# Minibinder variants against a Piscirickettsiaceae FAD/FMN-containing dehydrogenase

Target sequence: MTFVKTGLAIMALSLSSFLAQAQTLTGQTFQDQFEQPLAYSSETKWVLLSSEKAAGKLVKESLDALNLTDLAAKNGLYIADVSAMPGLITKLFAVPKMRDYAFKMAVVNDEQGLVGWPKQADKVSAIQVNNLDVIAVEYFDSADMLQAWIKAQIGE

Starting binder sequence: DEDEIEYEILKKIAAEFEEKAKKGELTKKQKKALKKMVKILDTGATNDEDIDELTDLVIDLFW

Modelled complex:
Amino acid sequence: MTFVKTGLAIMALSLSSFLAQAQTLTGQTFQDQFEQPLAYSSETKWVLLSSEKAAGKLVKESLDALNLTDLAAKNGLYIADVSAMPGLITKLFAVPKMRDYAFKMAVVNDEQGLVGWPKQADKVSAIQVNNLDVIAVEYFDSADMLQAWIKAQIGE
Amino acid sequence: DEDEIEYEILKKIAAEFEEKAKKGELTKKQKKALKKMVKILDTGATNDEDIDELTDLVIDLFW
Repeated sequence: MTFVKTGLAIMALSLSSFLAQAQTLTGQTFQDQFEQPLAYSSETKWVLLSSEKAAGKLVKESLDALNLTDLAAKNGLYIADVSAMPGLITKLFAVPKMRDYAFKMAVVNDEQGLVGWPKQADKVSAIQVNNLDVIAVEYFDSADMLQAWIKAQIGE
Repeated sequence: DEDEIEYEILKKIAAEFEEKAKKGELTKKQKKALKKMVKILDTGATNDEDIDELTDLVIDLFW
């Protein structure tokens, strides 16, 4: 009887630890800067998330430096959370500049679609996923380190 | 046309932020961006280069 009680307590603690660390980011289809669909799906393997101008600039500079234009072909996705800007400012000023970028990006104006997504102030969230489950999260404020991380995701 | 609408919106943004500056509500970076923005708007902002710079400055004010 003692072994059965001990076994149950260990399993319950293990389940609680596993569930507390597990995170799934719900699959969804965003709109890119051209108002075209751009999916976060089970085929996505890595995601970059910026929520401020400094982080967004870091992503743009890093993708340009790597000459990486088709993130989806490398199972990647870039999401810009621009909900801190008034919608009119985003539409009139930010989106037109994003249309000149060499890559497609999700432009998210309403943070409800990103509830629970890992963020840190002034840093790029670099998220590894598999079948929508978060495997690892890293945060970058350095172009060299972000570029090295991206290269590891695309096998270069 | 759309360029005149954007110019009028930029003027309203600058006026709003000038009022915030009088109240001491802007950061140093916002004050610098506002000063450049006002200077360009006072010259009439009639070429693509000026419009592009104003766009960057507006984004600096809000994001």

Every structure and binding outcome here comes from computation, not from experiment.

## D60E

What does a longer acidic side chain do at position 60, in the binder's third helix? It brings a large predicted gain over the starting design. E60 still lies against target K53, though without D60's salt bridge, and binder W63 gains contacts with target G56 and A80. The benefit may come from better seating of that tryptophan. This mutant becomes the baseline.

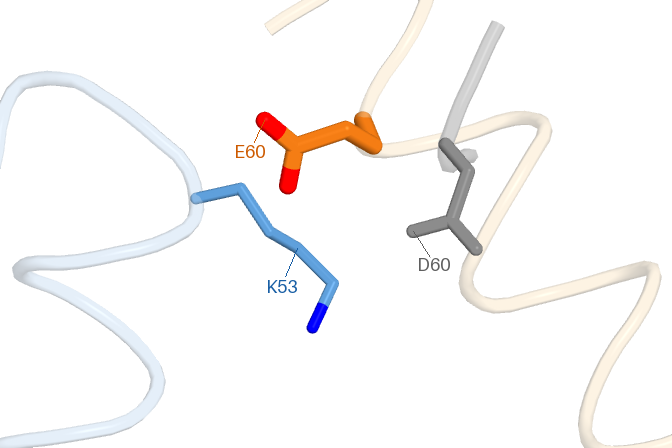
D60E beside target K53, with the old side chain gray, the new one orange and target residues blue. The close-ups each come from a single predicted structure, whose polar contacts are dashed; the text counts only contacts that most of the models share.

## V58I + E60K

How does helix 3 take a larger branched residue and a charge reversal? The mutant ranks lower than the baseline. I58 still meets target F93 and K60 meets target K53, but binder I13 loses target F93 and binder W63 loses target G56. Like charges may repel, although neither change is tested alone.

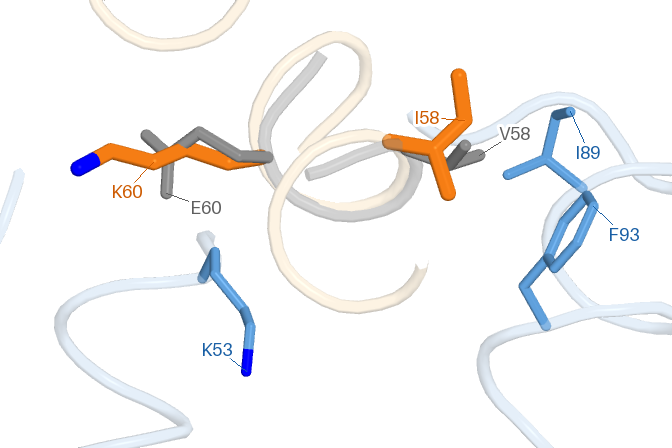
V58I + E60K with target K53, I89 and F93.

## I13H

Can histidine replace isoleucine in the binder's first helix? Predicted binding is greatly reduced. I13 rests on target F93, whereas the mutant has no reliable placement on the target. A polar ring may suit this hydrophobic patch poorly.

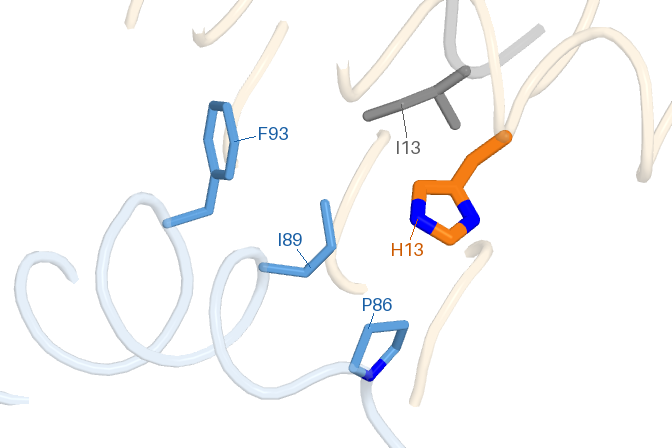
I13H with target P86, I89 and F93.

## E60N

What about a short, neutral amide at binder position 60? The predicted loss is large. E60 lies along target K53, but the complex with N60 is too uncertain to read contacts from. Both reach and charge are removed, and either could matter.

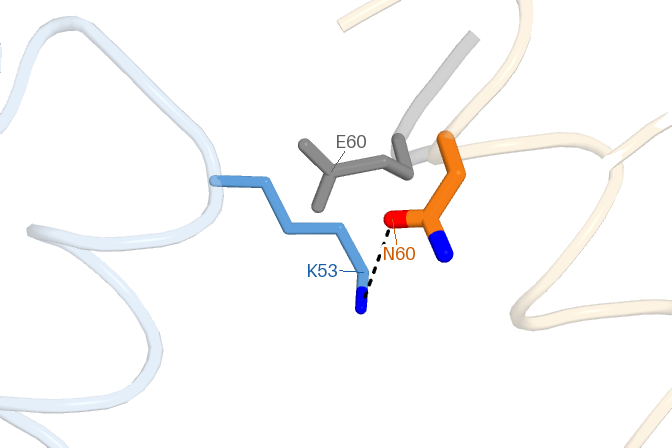
E60N beside target K53.

## I59E

Does an acid in helix 3 suit the target's nearby lysines? This mutant is inferior by the score. E59 forms salt bridges with target K53 and K97 but gives up I59's contact with target F93. Binder D52 also loses its bridge to K97, and binder E60 leaves K53. The new charge pairs apparently fail to repay what they displace.

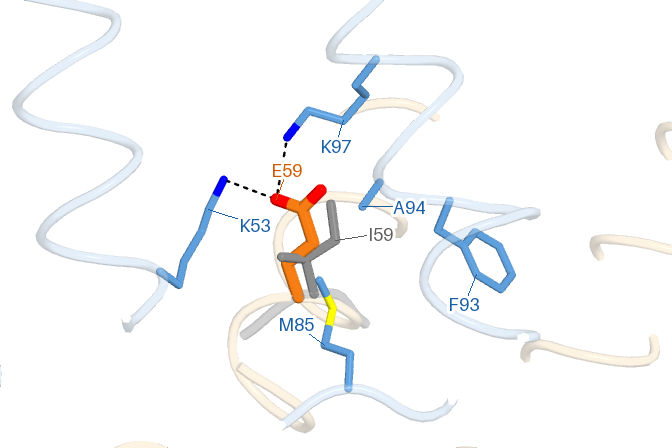
I59E among target K53, M85, F93, A94 and K97.

## V58F

What happens with an aromatic ring at position 58 of helix 3? The design ranks far lower. V58 sits against target F93, while F58 yields no dependable bound arrangement. Crowding is a plausible cause, though no contacts confirm it.

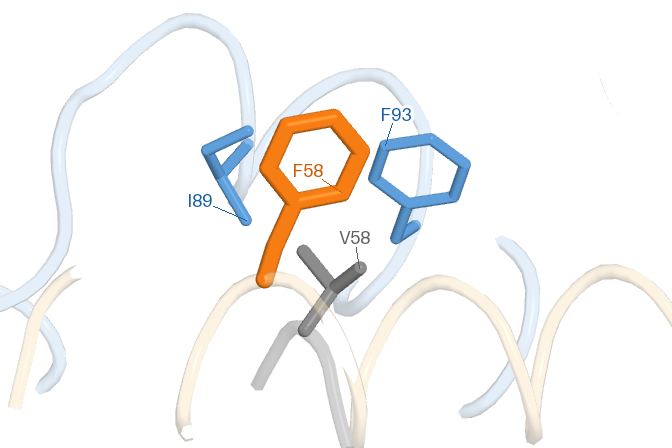
V58F with target I89 and F93.

## E60P

How does proline fare near the end of helix 3? It is predicted to destabilize the complex severely. P60 still touches target K53, but binder I13, D56 and W63 lose contacts with target F93, K53 and G56, respectively. Proline lacks the backbone NH that helical hydrogen bonding needs, so it may distort this segment.

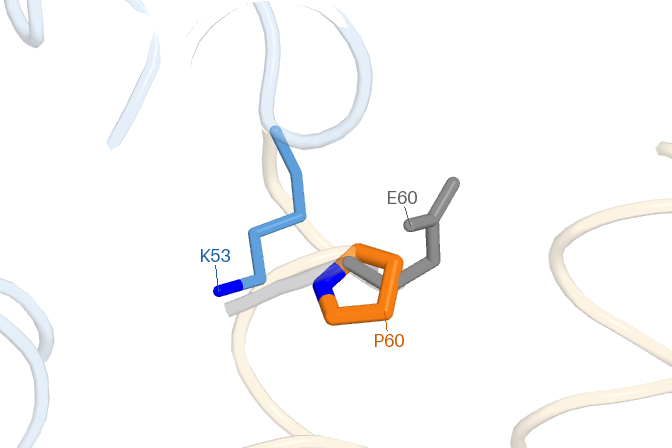
E60P beside target K53.

## T55W

What does tryptophan do in place of threonine in helix 3? Predicted binding is reduced. W55 keeps the contacts with target F93 and K97 and adds a hydrogen bond to the backbone of target L92, yet binder W63 loses target G56. The added bulk may shift the helix and unsettle its end.

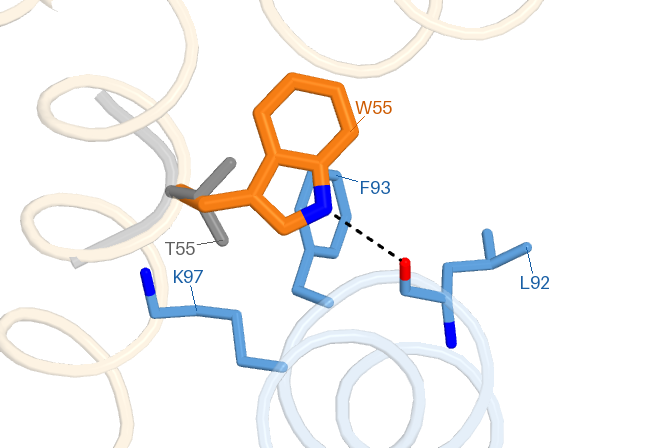
T55W with target L92, F93 and K97.

## E6K

What follows from reversing a charge in helix 1? The mutant ranks higher. E6 has no consistent partner on the target, whereas K6 reaches target F93, although binder I13 loses that ring. Lysine's long hydrocarbon stem can lie against an aromatic face, which may explain the gain. E6K joins D60E in the baseline.

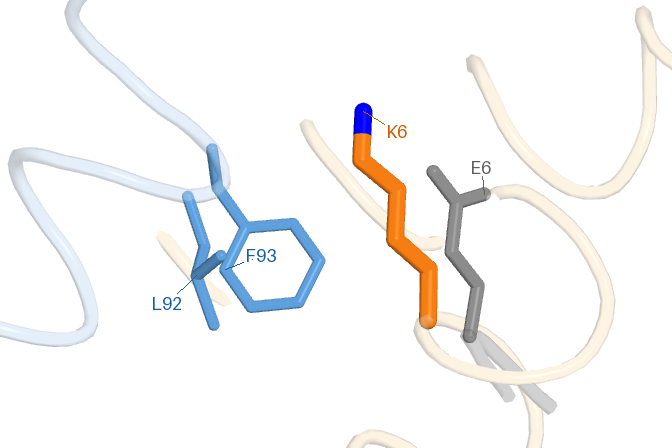
E6K with target L92 and F93.

## I13V + D50A

How do smaller side chains in helices 1 and 3 perform together? Predicted binding is improved. V13, like I13, only grazes target I89, and binder position 50 has no lasting target contact before or after. Binder V58 gains target I89, while binder D56 loses its salt bridge to target K53 and binder I59 loses target F93. These shifts do not clearly explain the gain or credit either change. Both enter the baseline.

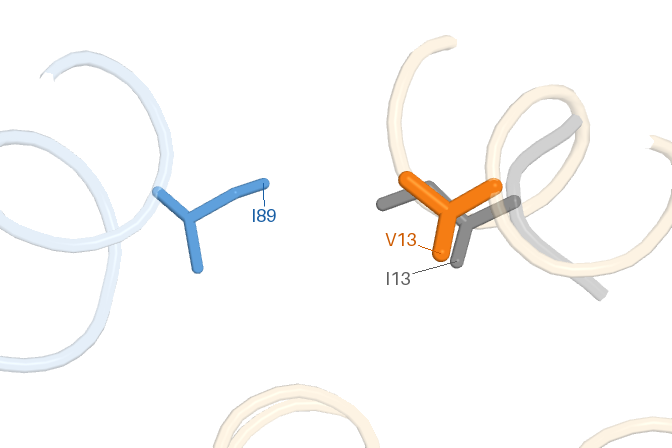
I13V beside target I89.

## F62V

Can valine stand in for the ring at the end of helix 3? The result is a predicted loss. F62 covers target M85, P86 and I89, but V62 misses M85, probably for lack of reach. Binder T55 and V58 also lose target K97 and F93, respectively.

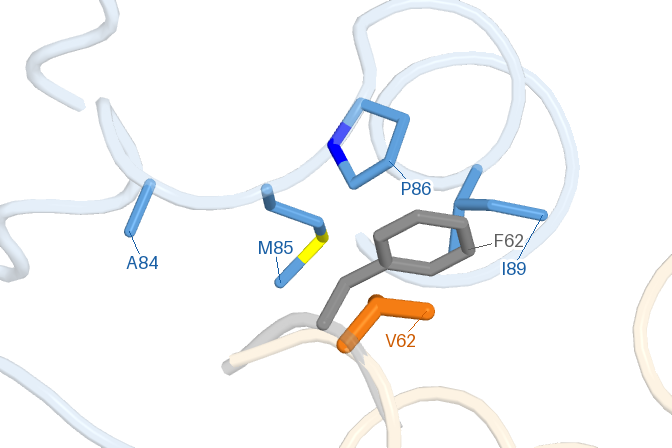
F62V with target A84, M85, P86 and I89.

## W63N

What if the binder's last residue, just beyond helix 3, becomes asparagine? The mutant is far inferior by the score. W63 nestles among target S51, E52, K53, G56, A80, D81, V82 and M85, hydrogen bonding to the backbones of S51 and D81. N63 retains only E52, M85 and a backbone-to-backbone hydrogen bond with K53, presumably leaving much of the pocket empty.

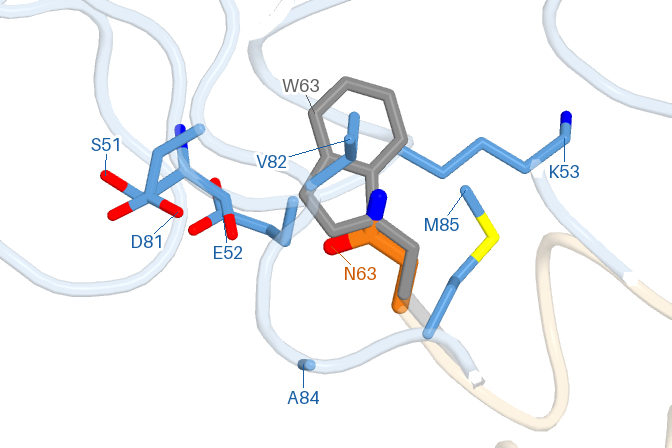
W63N among target S51, E52, K53, D81, V82, A84 and M85.

## F62W

How does a larger aromatic fare at binder position 62? Predicted binding is essentially unchanged. W62 covers target M85, P86 and I89, just as F62 does. Binder I59 trades target M85 for F93, and binder V58 loses target I89. The larger ring seems to offer no net benefit, and the baseline keeps F62.

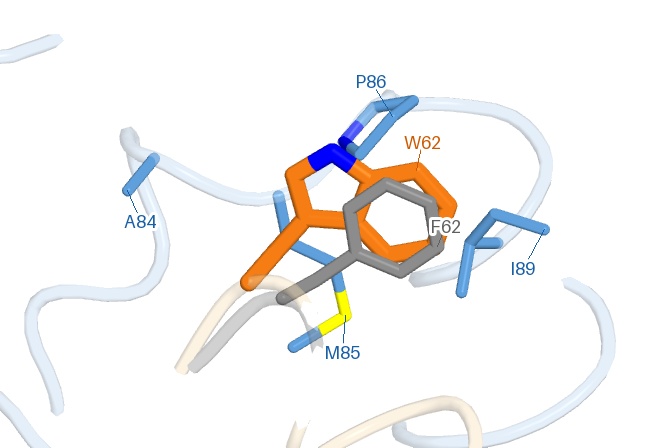
F62W with target A84, M85, P86 and I89.

## D56N + F62V

What happens when valine at binder position 62 accompanies a neutralized acid in helix 3? The pair ranks far lower. N56 hydrogen bonds to target K97 in place of a salt bridge, and V62 again misses target M85. Binder T55 loses K97, and binder W63 loses target A80 and its bond to target S51, despite new contacts with target A84 and L88. Since F62V alone costs less, D56N probably adds to the loss.

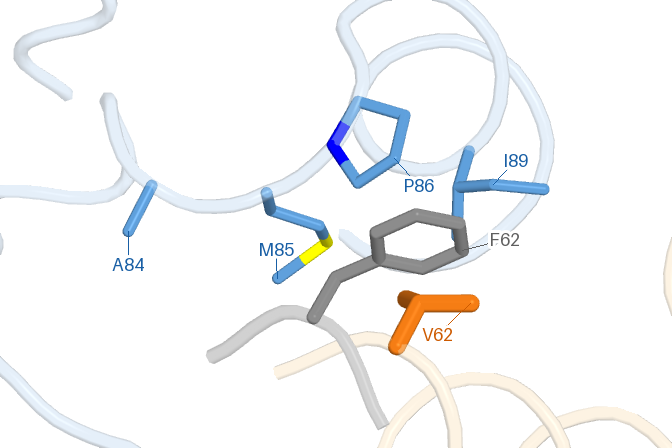
F62V from the paired mutant, with target A84, M85, P86 and I89.

## F62I

Does isoleucine suit binder position 62? It gives a large predicted loss. I62 keeps target M85 and I89 but misses P86, and binder V58 loses I89. A flat ring may fit against the target's proline better than a branched chain, although the contacts do not explain why isoleucine fares worse than valine.

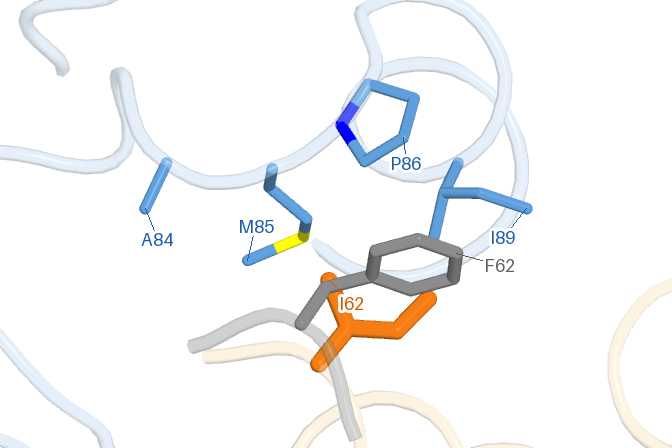
F62I with target A84, M85, P86 and I89.

## F62R

How does a long, charged side chain behave at the same site? Predicted binding falls sharply. R62 touches target P86 and I89 but loses M85, while binder T55, I59 and E60 lose target K97, M85 and K53, respectively. This nonpolar surface probably accommodates a charge poorly.

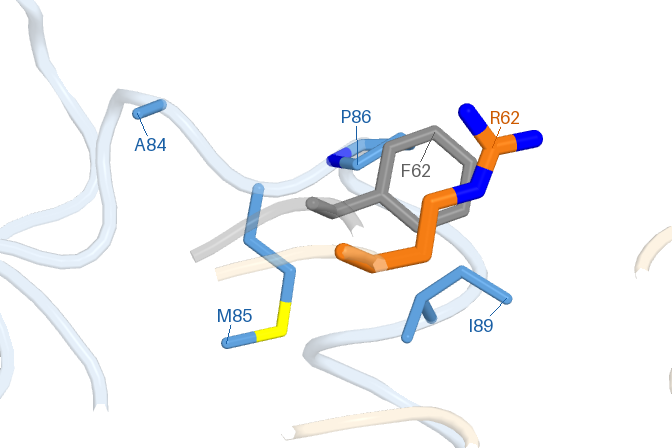
F62R with target A84, M85, P86 and I89.

## W63Q

Can glutamine serve at the binder's tip? The mutant ranks lower. Q63 touches target E52 and M85 and hydrogen bonds to the backbone of target K53, but forfeits tryptophan's other contacts. New salt bridges, from binder K29 to target D122 and binder D56 to K53, may explain why it costs less than asparagine.

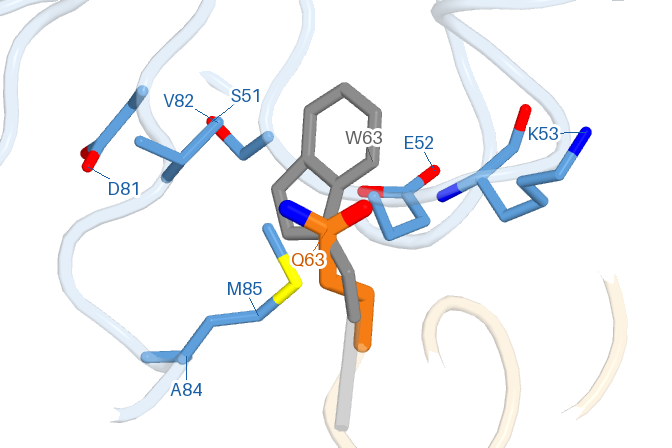
W63Q among target S51, E52, K53, D81, V82, A84 and M85.

## V13F

What does a bulky hydrophobe do at position 13 of helix 1? It is predicted to destabilize the complex. Where V13 only brushes target I89, F13 presses against target L88 and I89, and binder K29 gains a salt bridge to target D122. These added contacts leave the loss unexplained.

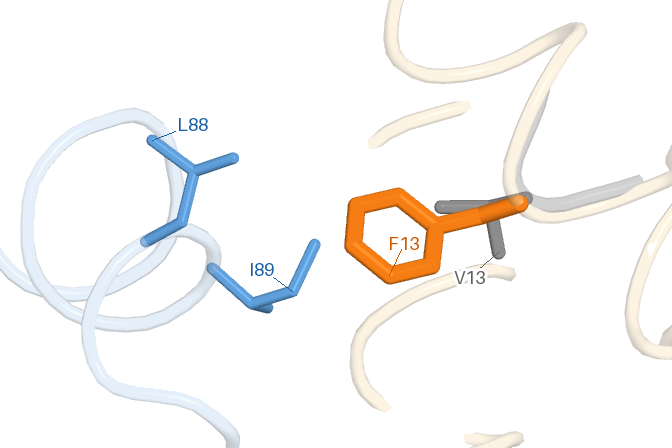
V13F with target L88 and I89.

## I59F + W63Y

How does a new ring in helix 3 combine with a terminal tyrosine? The predicted loss is large. F59 keeps target K53, M85 and A94 and adds F93 and K97, but Y63 retains only target E52, and binder V58 loses target I89 and F93. The vacated tryptophan pocket is a likely cause, though the changes are not separated.

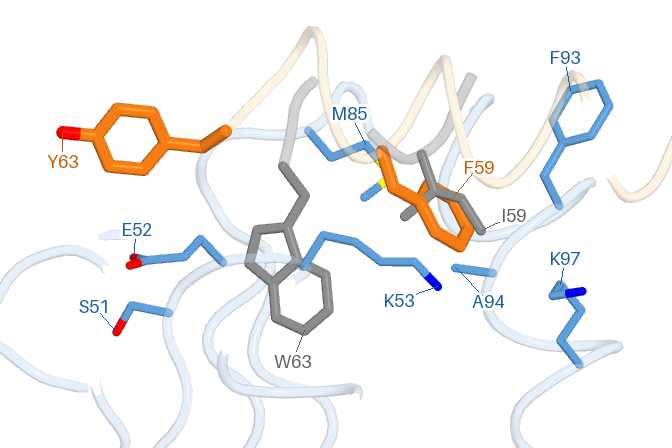
I59F + W63Y with target S51, E52, K53, M85, F93, A94 and K97.

## E6K + I13V + D50A + D60E

The best design carries these changes and ranks far higher than the start, with a confidently predicted interface.

Final binder sequence: DEDEIKYEILKKVAAEFEEKAKKGELTKKQKKALKKMVKILDTGATNDEAIDELTDLVIELFW

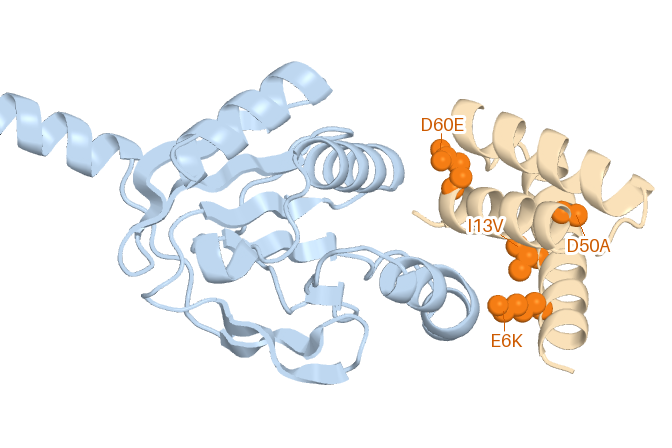
The whole final complex, with the target pale blue, the binder pale orange and side chains that differ from the start as orange spheres.

## What this target wants from a binder

The predictions favor tryptophan at binder position 63, filling the pocket between the target's S51 and D81 segments and bonding to their backbones. Beside it, position 62 does best with an aromatic ring, phenylalanine or tryptophan, across target M85, P86 and I89.

Around target I89, F93 and A94, they favor modest side chains on helix 3: T55 and the hydrophobic V58 and I59. From helix 1, K6, I9 and L10 surround target F93, with a small aliphatic residue at binder position 13. Acids at binder positions 52 and 56 pair with target K97, and glutamate is the best residue tried at 60, alongside target K53.

The predictions disfavor replacing binder W63, branched or charged residues at 62, an acid at 59, rings at 13, 55 or 58, and short side chains or proline at 60. An extra hydrogen bond or salt bridge does not by itself mean better predicted binding.